# Nanobody variants against a polymerase nucleotidyl transferase domain-containing protein

The target is a polymerase nucleotidyl transferase domain-containing protein.

Target sequence: MKVDLTSLMAELKEGLQTLYGDRLKGLYLFGSYARHEADEESDVDVLVVLDRVDNYSQEIDRTGQMVSVLSLEHGVTISRVFATEQRWLEDQTMFFLNVREEAVPV

Starting nanobody, numbered sequentially along the chain: QVQLQESGGGLVQPGSSLRLSCAASGFTFDDSIMAWVRQAPGKGPEWVSSILVIDGETWYATSVKGRFSISRDNPSKTLYLQMNSLRPEDSAVYYCARTDLNTNGPGKEYRGQGTQVTVSS

A model of the two together, with the target as the first chain:
Amino acid sequence: MKVDLTSLMAELKEGLQTLYGDRLKGLYLFGSYARHEADEESDVDVLVVLDRVDNYSQEIDRTGQMVSVLSLEHGVTISRVFATEQRWLEDQTMFFLNVREEAVPV
Amino acid sequence: QVQLQESGGGLVQPGSSLRLSCAASGFTFDDSIMAWVRQAPGKGPEWVSSILVIDGETWYATSVKGRFSISRDNPSKTLYLQMNSLRPEDSAVYYCARTDLNTNGPGKEYRGQGTQVTVSS
């Protein structure tokens, strides 16, 4: 199924801005969609950059309903990863190095 | 307490396949980036592959892309590395590694004891 990424990303950003306000420091597409390698089974991977992440599971729960609704409306699975702004800018582990190389700002 | 136990290594001929496993416990598996790192004698550690556990997105070092496949099984908390078309230069101790996403600071990597892979003609 083809997904309208422009529409999906705009709606996702709107929802996250409503939910987080000034805490939202960035939103990035990464993974196979950002690399133009996605197939029909690929998730839409997004990196949500926040001011703080005290409890990762809480951020998953907080965004769950919005992400589920958008996933249904657009016919894809949205997978989200949370990181602080400092970690996004400075983490030198291979995951963050790879993601920073391929990420597309939303 | 983070525990990582690698298995599946051995002595094989060039062109062979092996499948490594890593049993994980003591942490939230879904909050992890899991990786395989290898170290040959006299060399520094070399990253091989990573997987984002929650959704299965993968990354590979150029030296192994197309030959190796990382995967995981979330219910059993097990990480795998399928290694095909093995070459002598793939000989190393292979370590399973974990980075916790649930942290505000720089990531810390935890490694297991490793499993030896030897590819010899």
């Amino acid at each position: 199924m083809k997904v309208d990424l422009t529409s999906l990303m705009a709606e996702l950003k709107e929802g996250l801005q409503t939910l987080y306000g000034d805490r939202l420091k960035g939103l990035y597409l990464f993974g196979s969609y950002a690399r133009h390698e996605a197939d029909e089974e690929s998730d839409v991977d997004v990196l949500v950059v926040l001011d703080r992440v005290d409890n990762y599971s809480q951020e998953i729960d907080r965004t769950g309903q919005m992400v589920s609704v958008l996933s249904l409306e657009h016919g894809v699975t949205i997978s989200r990863v949370f990181a602080t702004e400092q970690r996004w800018l400075e983490d030198q582990t291979m995951f963050f190095l790879n993601v920073r190389e391929e990420a597309v700002p939303v | 307490q983070v525990q990582l136990q690698e298995s599946g290594g051995g002595l094989v001929q060039p062109g062979s396949s092996l499948r490594l496993s890593c049993a994980a416990s003591g942490f939230t598996f879904d909050d992890s980036i899991m990786a395989w790192v290898r170290q040959a004698p006299g060399k520094g550690p070399e990253w091989v592959s990573s997987i984002l556990v929650i959704d299965g997105e993968t990354w590979y070092a150029t030296s192994v892309k197309g030959r190796f496949s990382i995967s995981r099984d979330n219910p059993s908390k097990t990480l795998y590395l399928q290694m095909n078309s093995l070459r002598p230069e793939d000989s190393a101790v292979y370590y399973c590694a974990r980075t916790d996403l649930n942290t505000n600071g720089p990531g810390k990597e935890y490694r297991g004891q490793g499993t030896q892979v030897t590819v010899s003609s």

All structures and binding effects here are computed predictions, not experimental measurements.

## I33L

The predicted verdict on I33L is a gain. In the binder's CDR1, leucine rests against target Phe95 just as isoleucine does, but the nanobody shifts on the target. Its framework Val37 now meets target Met94, and its Trp47 reaches target Phe95 and Asn98. Binder Leu52 leaves target Phe30 and Val81, while binder Asp55 moves away from the like charge of target Asp43.

The benefit plausibly comes from this rearrangement, since position 33 keeps the same partner. I33L enters the working design, on which the next variant is built.

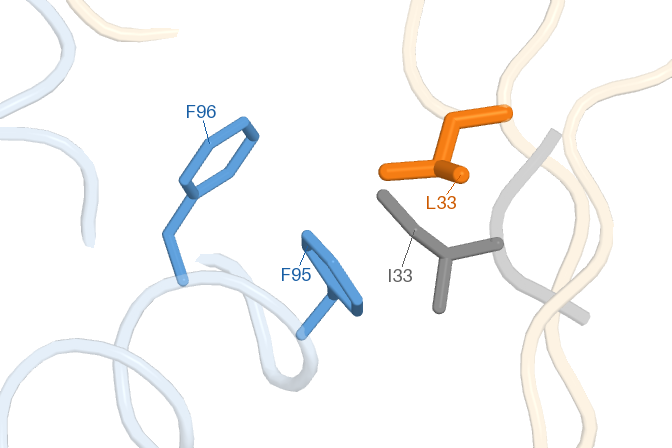
I33L beside target Phe95 and Phe96, with the old side chain gray, the new one orange and target residues blue. In every panel, a dashed line is a polar contact in that particular model; some don't hold up in repeat predictions, and the text doesn't count them.

## T99E and G107S

Together, T99E and G107S have no clear effect on predicted binding. In CDR3, Thr99 only grazes target Arg87 and Thr93. Glutamate forms a salt bridge to the former, hydrogen-bonds to the latter and packs against target Phe96. Binder Ser107 keeps glycine's backbone hydrogen bond to target Asp91.

However, the new carboxylate lies near that same aspartate, and binder Leu101 loses target Phe96. These costs may cancel the added contacts. Neither edit is kept.

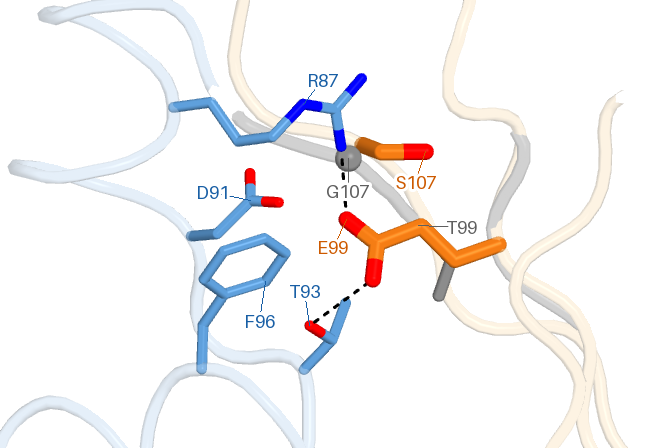
T99E and G107S with target Arg87, Asp91, Thr93 and Phe96.

## L33W and P106Y

After L33W and P106Y, predicted binding deteriorates sharply. Tryptophan at binder position 33 trades target Phe95 for Val81. In CDR3, Pro106 lies against target Gln86, Glu90 and Asp91; tyrosine adds a hydrogen bond to Gln86 but gives up Asp91.

The indole may be too bulky for leucine's place, or the loop may need proline's rigidity. The pair does not separate these possibilities, and both edits are dropped.

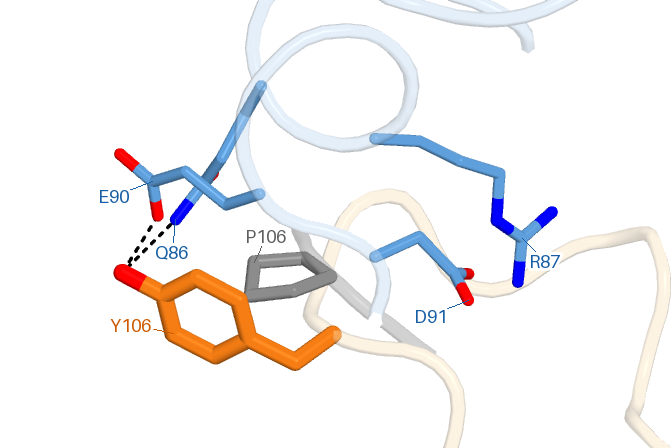
P106Y with target Gln86, Arg87, Glu90 and Asp91.

## T103Q and G107K

Carrying T103Q and G107K, the nanobody is expected to bind far more weakly than the working design. Binder Thr103 hydrogen-bonds to target Arg87 through both backbone and side chain, whereas glutamine merely brushes target Val53. Binder Lys107 loses the backbone bond to target Asp91 and finds no lasting partner.

The backbone bond from binder Asn104 to target Thr84 also disappears, suggesting that longer side chains unseat this stretch of CDR3. The working design stands.

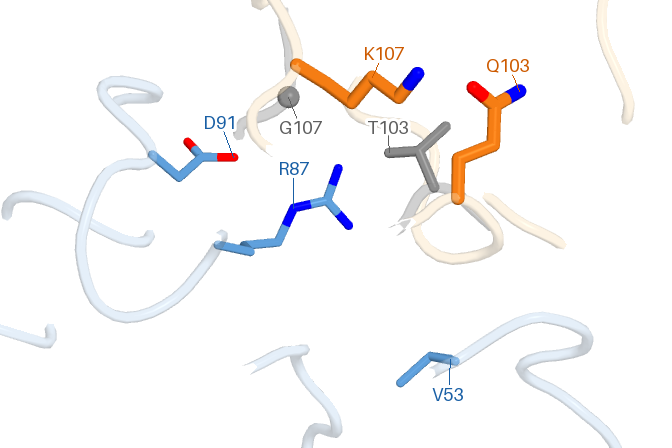
T103Q and G107K with target Val53, Arg87 and Asp91.

## L101E and N104A

For L101E with N104A, the computed verdict is a large loss. Binder Leu101 packs against target Tyr56 and Phe96; glutamate retains only Tyr56 and brings a charge to an aromatic surface. Binder Asn104 lies against target Arg52 and Thr84, and hydrogen-bonds to the target's Val53 backbone, Asp54 and Thr84. Alanine, lacking the amide, only skims target Thr84 and Gln86.

Binder Thr103 also releases target Arg87. Either edit could be responsible, and neither is carried forward.

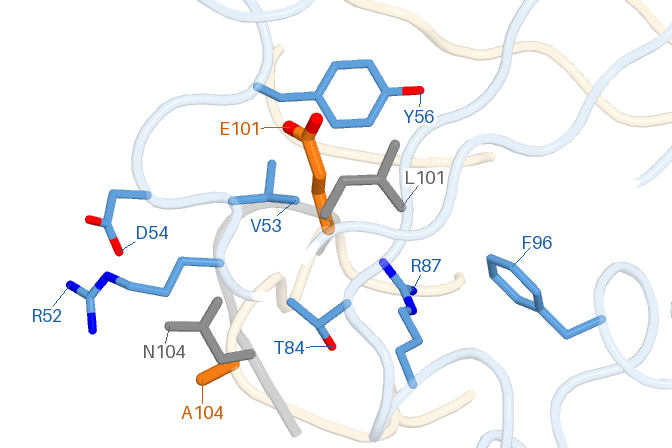
L101E and N104A with target Arg52, Val53, Asp54, Tyr56, Thr84, Arg87 and Phe96.

## I54V

I54V leaves predicted binding about the same. In CDR2, Ile54 packs against target Ser57, while the shorter valine makes only glancing contact with target Ser57 and Ile60. Binder Thr103 also loses its backbone bond to target Arg87. Neither lost contact appears essential, and the working design keeps isoleucine.

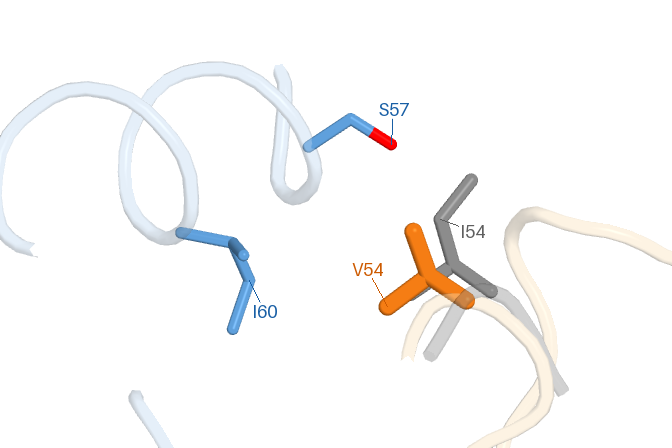
I54V with target Ser57 and Ile60.

## E57N and K108P

Modelled binding after E57N and K108P remains comparable. In CDR2, Asn57 preserves glutamate's packing and hydrogen bond with target Ser79 while removing a negative charge near target Asp43. In CDR3, position 108 hardly reaches target Thr93 as either lysine or proline.

Its neighbours do change: binder Gly107 loses its bond to target Asp91, and binder Glu109 lets go of target Met94. Those losses may offset any relief of repulsion. The pair is set aside.

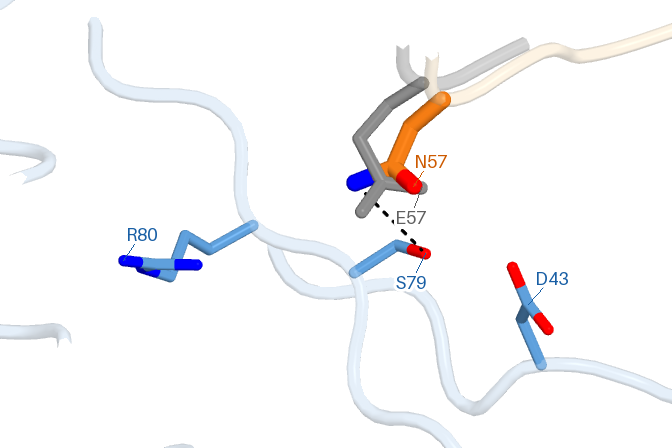
E57N with target Asp43, Ser79 and Arg80.

## D30E and E57N

With D30E and E57N, the nanobody is predicted to bind more strongly than the working design. Position 30 in CDR1 has no stable target contact with either side chain. Binder Asn57 again holds target Ser79 without placing a like charge beside target Asp43, although binder Thr103 loses its backbone bond to target Arg87.

Reduced repulsion is a reasonable explanation, but E57N is never tested alone, and an indirect effect of D30E remains possible. Both edits join the working design.

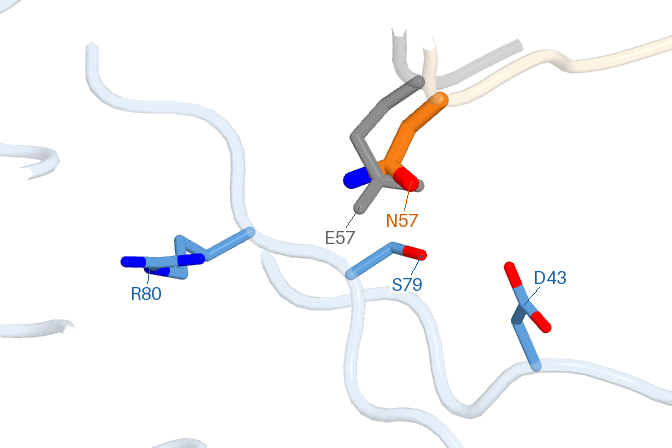
E57N beside target Asp43, Ser79 and Arg80.

## S50K and L101F

The prediction for S50K with L101F is a large loss. In the working design, CDR2 Ser50 sits against target Phe95 and CDR3 Leu101 against target Tyr56. The variant cannot be placed reliably on the target, so its contacts offer no explanation. A long, charged lysine or a rigid phenyl ring might crowd these sites, but that is conjecture. Both edits are discarded.

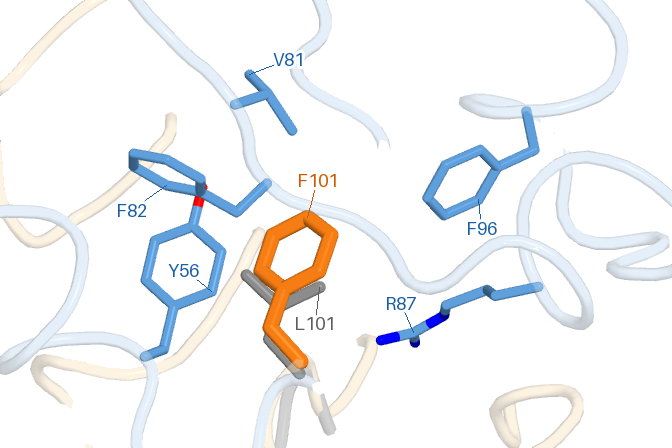
L101F with target Tyr56, Val81, Phe82, Arg87 and Phe96.

## L33I and K108I

L33I and K108I make little difference to computed binding. Back at binder position 33, isoleucine keeps target Phe95 and adds Phe96, while binder Trp47 loses its contact with Phe95. Binder Ile108, like lysine, only grazes target Thr93.

Leucine's earlier advantage may therefore depend on the surrounding sequence, or K108I may mask its removal. The working design retains Leu33 and Lys108.

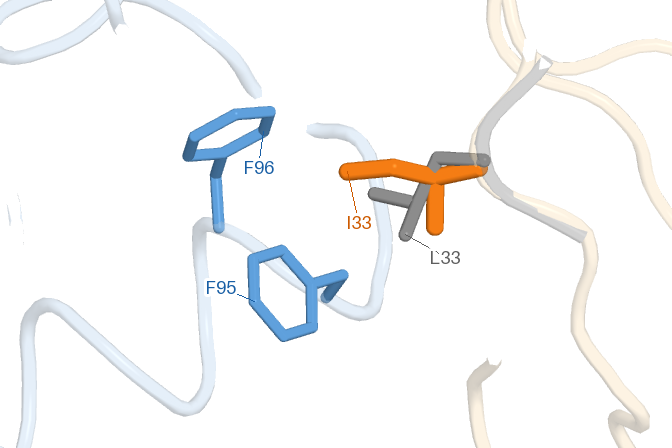
L33I with target Phe95 and Phe96.

## W59L and G105L

Following W59L and G105L, modelled binding falls steeply. Trp59 in CDR2 spans target Phe30, Asp45, Val81 and Phe95, and hydrogen-bonds to Asp45. Leucine has neither the broad ring nor its hydrogen-bond donor, and scarcely reaches this patch. In CDR3, Leu105 gains a backbone bond to target Arg87, which glycine only brushes.

The nanobody shifts, with its Trp47 and Ser50 leaving target Phe95 and its Leu52 leaving target Tyr56. Losing the indole is a plausible cause, though G105L may contribute. Neither edit is kept.

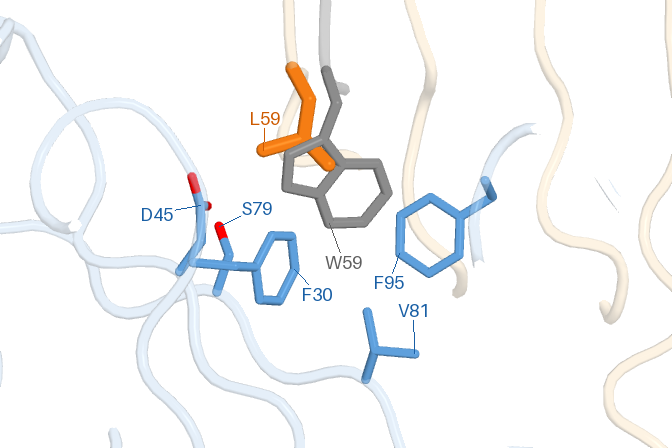
W59L with target Phe30, Asp45, Ser79, Val81 and Phe95.

## L33F and N104Y

Bearing L33F and N104Y, the nanobody is expected to be a weaker binder than the working design. Binder Phe33 still meets target Phe95. Tyrosine at binder position 104, however, exchanges asparagine's hydrogen-bond network for faint contacts with target Asp51, Thr84 and Gln86.

Binder Asn57 also loses target Ser79, while binder Leu101 gains a backbone bond to target Arg87. The lost network may matter most, although neither edit is isolated. The working design is unchanged.

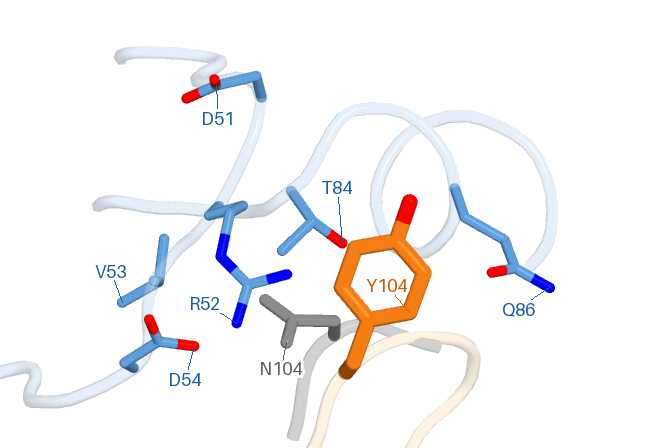
N104Y with target Asp51, Arg52, Val53, Asp54, Thr84 and Gln86.

## L52Y and N104V

The modelled verdict on L52Y with N104V is a large loss. In CDR2, Tyr52 keeps leucine's contact with target Tyr56 and extends to target Val81 and Phe95. Binder Val104 retains the backbone bond to target Thr84, but its nonpolar side chain cannot replace the bonds to target Val53 and Asp54. Binder Asn57 again leaves target Ser79.

The result fits a need for the amide at 104, though the ring at 52 could carry its own cost. Both edits are dropped.

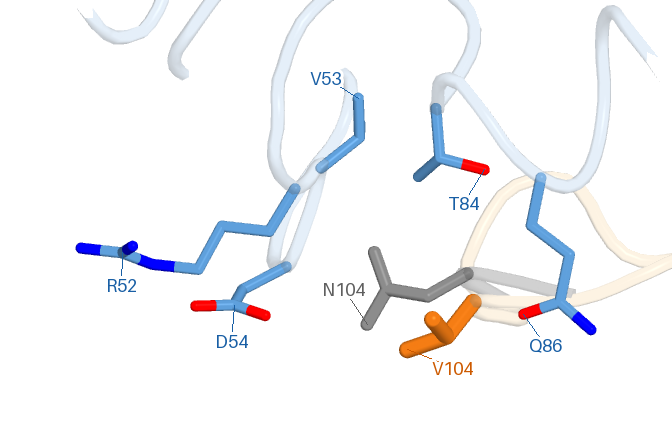
N104V with target Arg52, Val53, Asp54, Thr84 and Gln86.

## L52I and G107A

L52I and G107A improve predicted binding. Binder Ile52 keeps target Tyr56 and adds Val81, while binder Ala107 preserves the backbone bond to target Asp91. Elsewhere, binder Asp55 gains target Ile60 and binder Thr99 hydrogen-bonds to target Arg87. Binder Ile54 and Asn57 lose target Ser57 and Ser79, respectively.

Isoleucine's branching may suit the hydrophobic surface, and alanine may steady CDR3 by restricting its backbone. The credit cannot be divided, and both edits enter the working design.

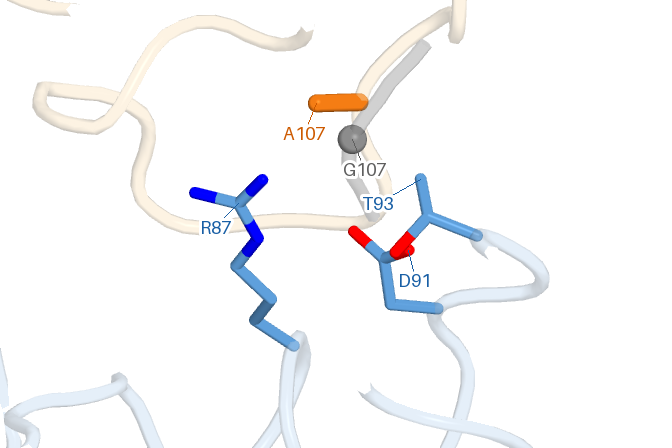
G107A with target Arg87, Asp91 and Thr93.

## D55N

Computed binding stays comparable after D55N. Aspartate and asparagine have similar shapes, and at this CDR2 position both lie against target Ile60. The charge seems to matter little in the present arrangement. The working design keeps Asp55.

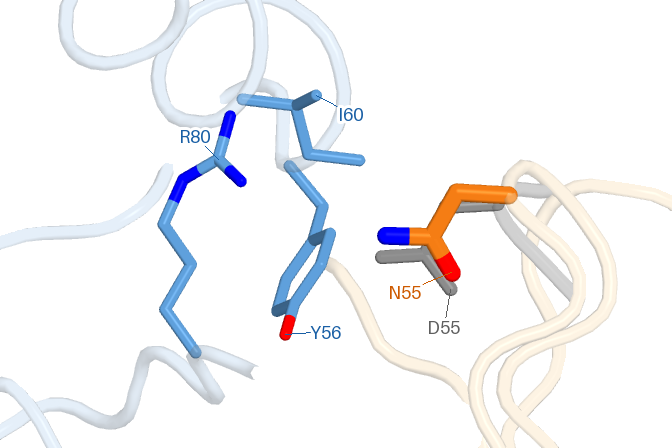
D55N with target Tyr56, Ile60 and Arg80.

## I52F

Carrying I52F, the nanobody is predicted to bind more weakly than the working design. Phenylalanine keeps target Tyr56 and Val81 and adds Phe95, and binder Trp59 gains packing against target Asp45. Binder Thr99, however, loses its hydrogen bond to target Arg87.

More packing need not mean a better fit. The contacts do not fully explain the loss, but this single edit suggests that position 52 prefers a compact aliphatic group to a ring. Ile52 stays.

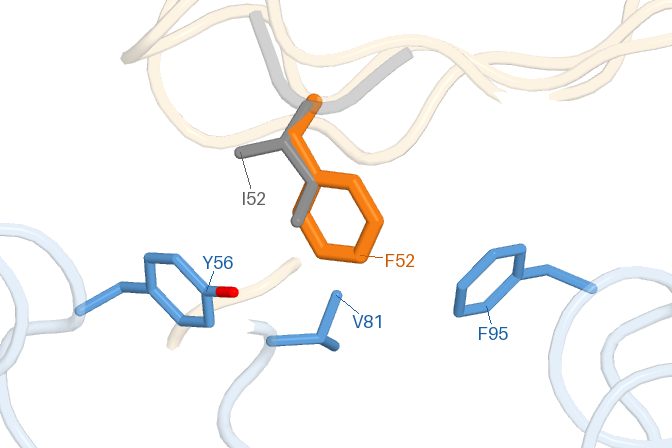
I52F with target Tyr56, Val81 and Phe95.

## P106M and E109I

For P106M with E109I, the predicted verdict is a large loss. In CDR3, Pro106 rests on target Gln86 and Glu90, and Glu109 on target Thr93. Neither replacement holds a persistent contact, and the nanobody changes position.

As with P106Y, removing proline may loosen the loop, but again a second edit clouds the interpretation. Neither is carried forward.

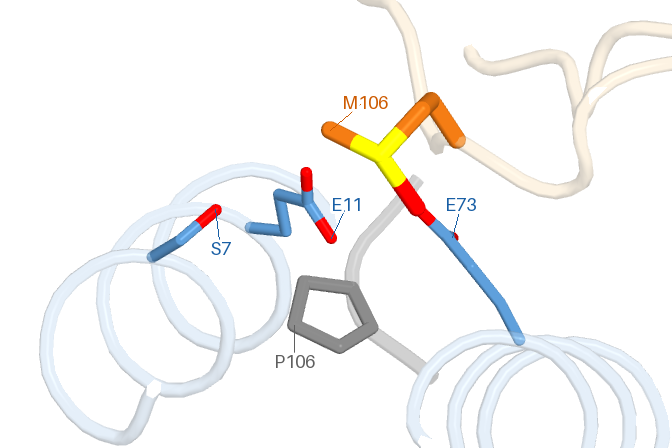
P106M, with the old binder overlaid on the new pose and target Ser7, Glu11 and Glu73 drawn.

## G105P

G105P has no appreciable effect on modelled binding. Binder Gly105 lightly touches target Thr84, Gln86, Arg87 and Asp91, and proline skims only Gln86. Binder Leu101 and Pro106 gain contacts with target Arg87, and binder Leu33 reaches target Phe96.

In exchange, binder Thr99 loses its bond to target Arg87, and binder Asn104 its bonds to target Val53 and Asp54. The changes seem to balance, so even these bonds may be replaceable. Gly105 stays.

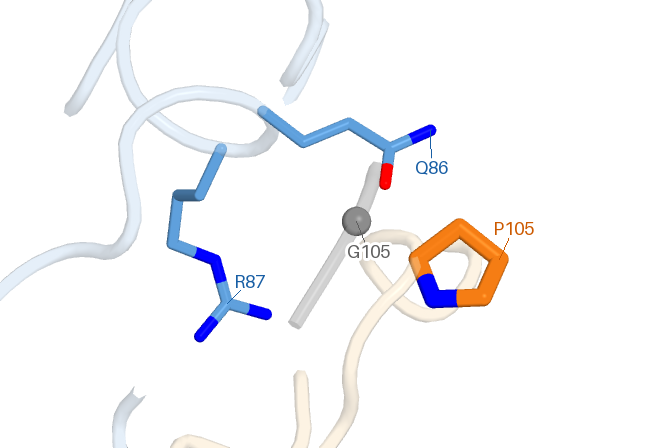
G105P with target Gln86 and Arg87.

## The final design

The best design overall is the variant that adds L52I and G107A to I33L, D30E and E57N. It is predicted to bind far better than the starting nanobody, and its interface is modelled with confidence.

Final sequence: QVQLQESGGGLVQPGSSLRLSCAASGFTFEDSLMAWVRQAPGKGPEWVSSIIVIDGNTWYATSVKGRFSISRDNPSKTLYLQMNSLRPEDSAVYYCARTDLNTNGPAKEYRGQGTQVTVSS

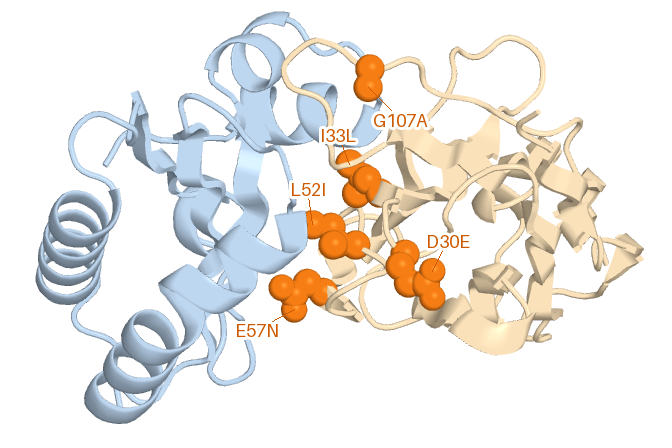
The whole final complex, with the target pale blue, the binder pale orange and side chains that differ from the start as orange spheres.

## What this target wants from a binder

The predictions favor a fitted, largely hydrophobic surface around target Met94 and Phe95, supplied by binder Leu33, Val37, Trp47 and Ser50. Binder Trp59 extends it to target Phe30 and Val81 while hydrogen-bonding to target Asp45. Against target Tyr56, the preferred binder residues are aliphatic: Ile52, Ile54 and Leu101.

In CDR3, they favor compact side chains that preserve hydrogen bonding. Binder Thr99 and Asp100 hold target Arg87, binder Asn102 bonds to the backbone of target Tyr56, and binder Asn104 links target Val53, Asp54 and Thr84. Binder Pro106 covers target Gln86 and Glu90, and a small residue at 107 keeps the backbone bond to target Asp91. Binder positions 54, 55, 105 and 108 tolerate some change without a predicted gain, and neutral Asn57 is favored in combination with Glu30.

The predictions argue most directly against an aromatic ring at binder position 52. Paired edits also caution against aromatics at 33, long side chains at 50, 103 and 107, and replacing Trp59, Leu101, Asn104 or Pro106. Throughout, the predicted gains come from modest changes in shape or charge.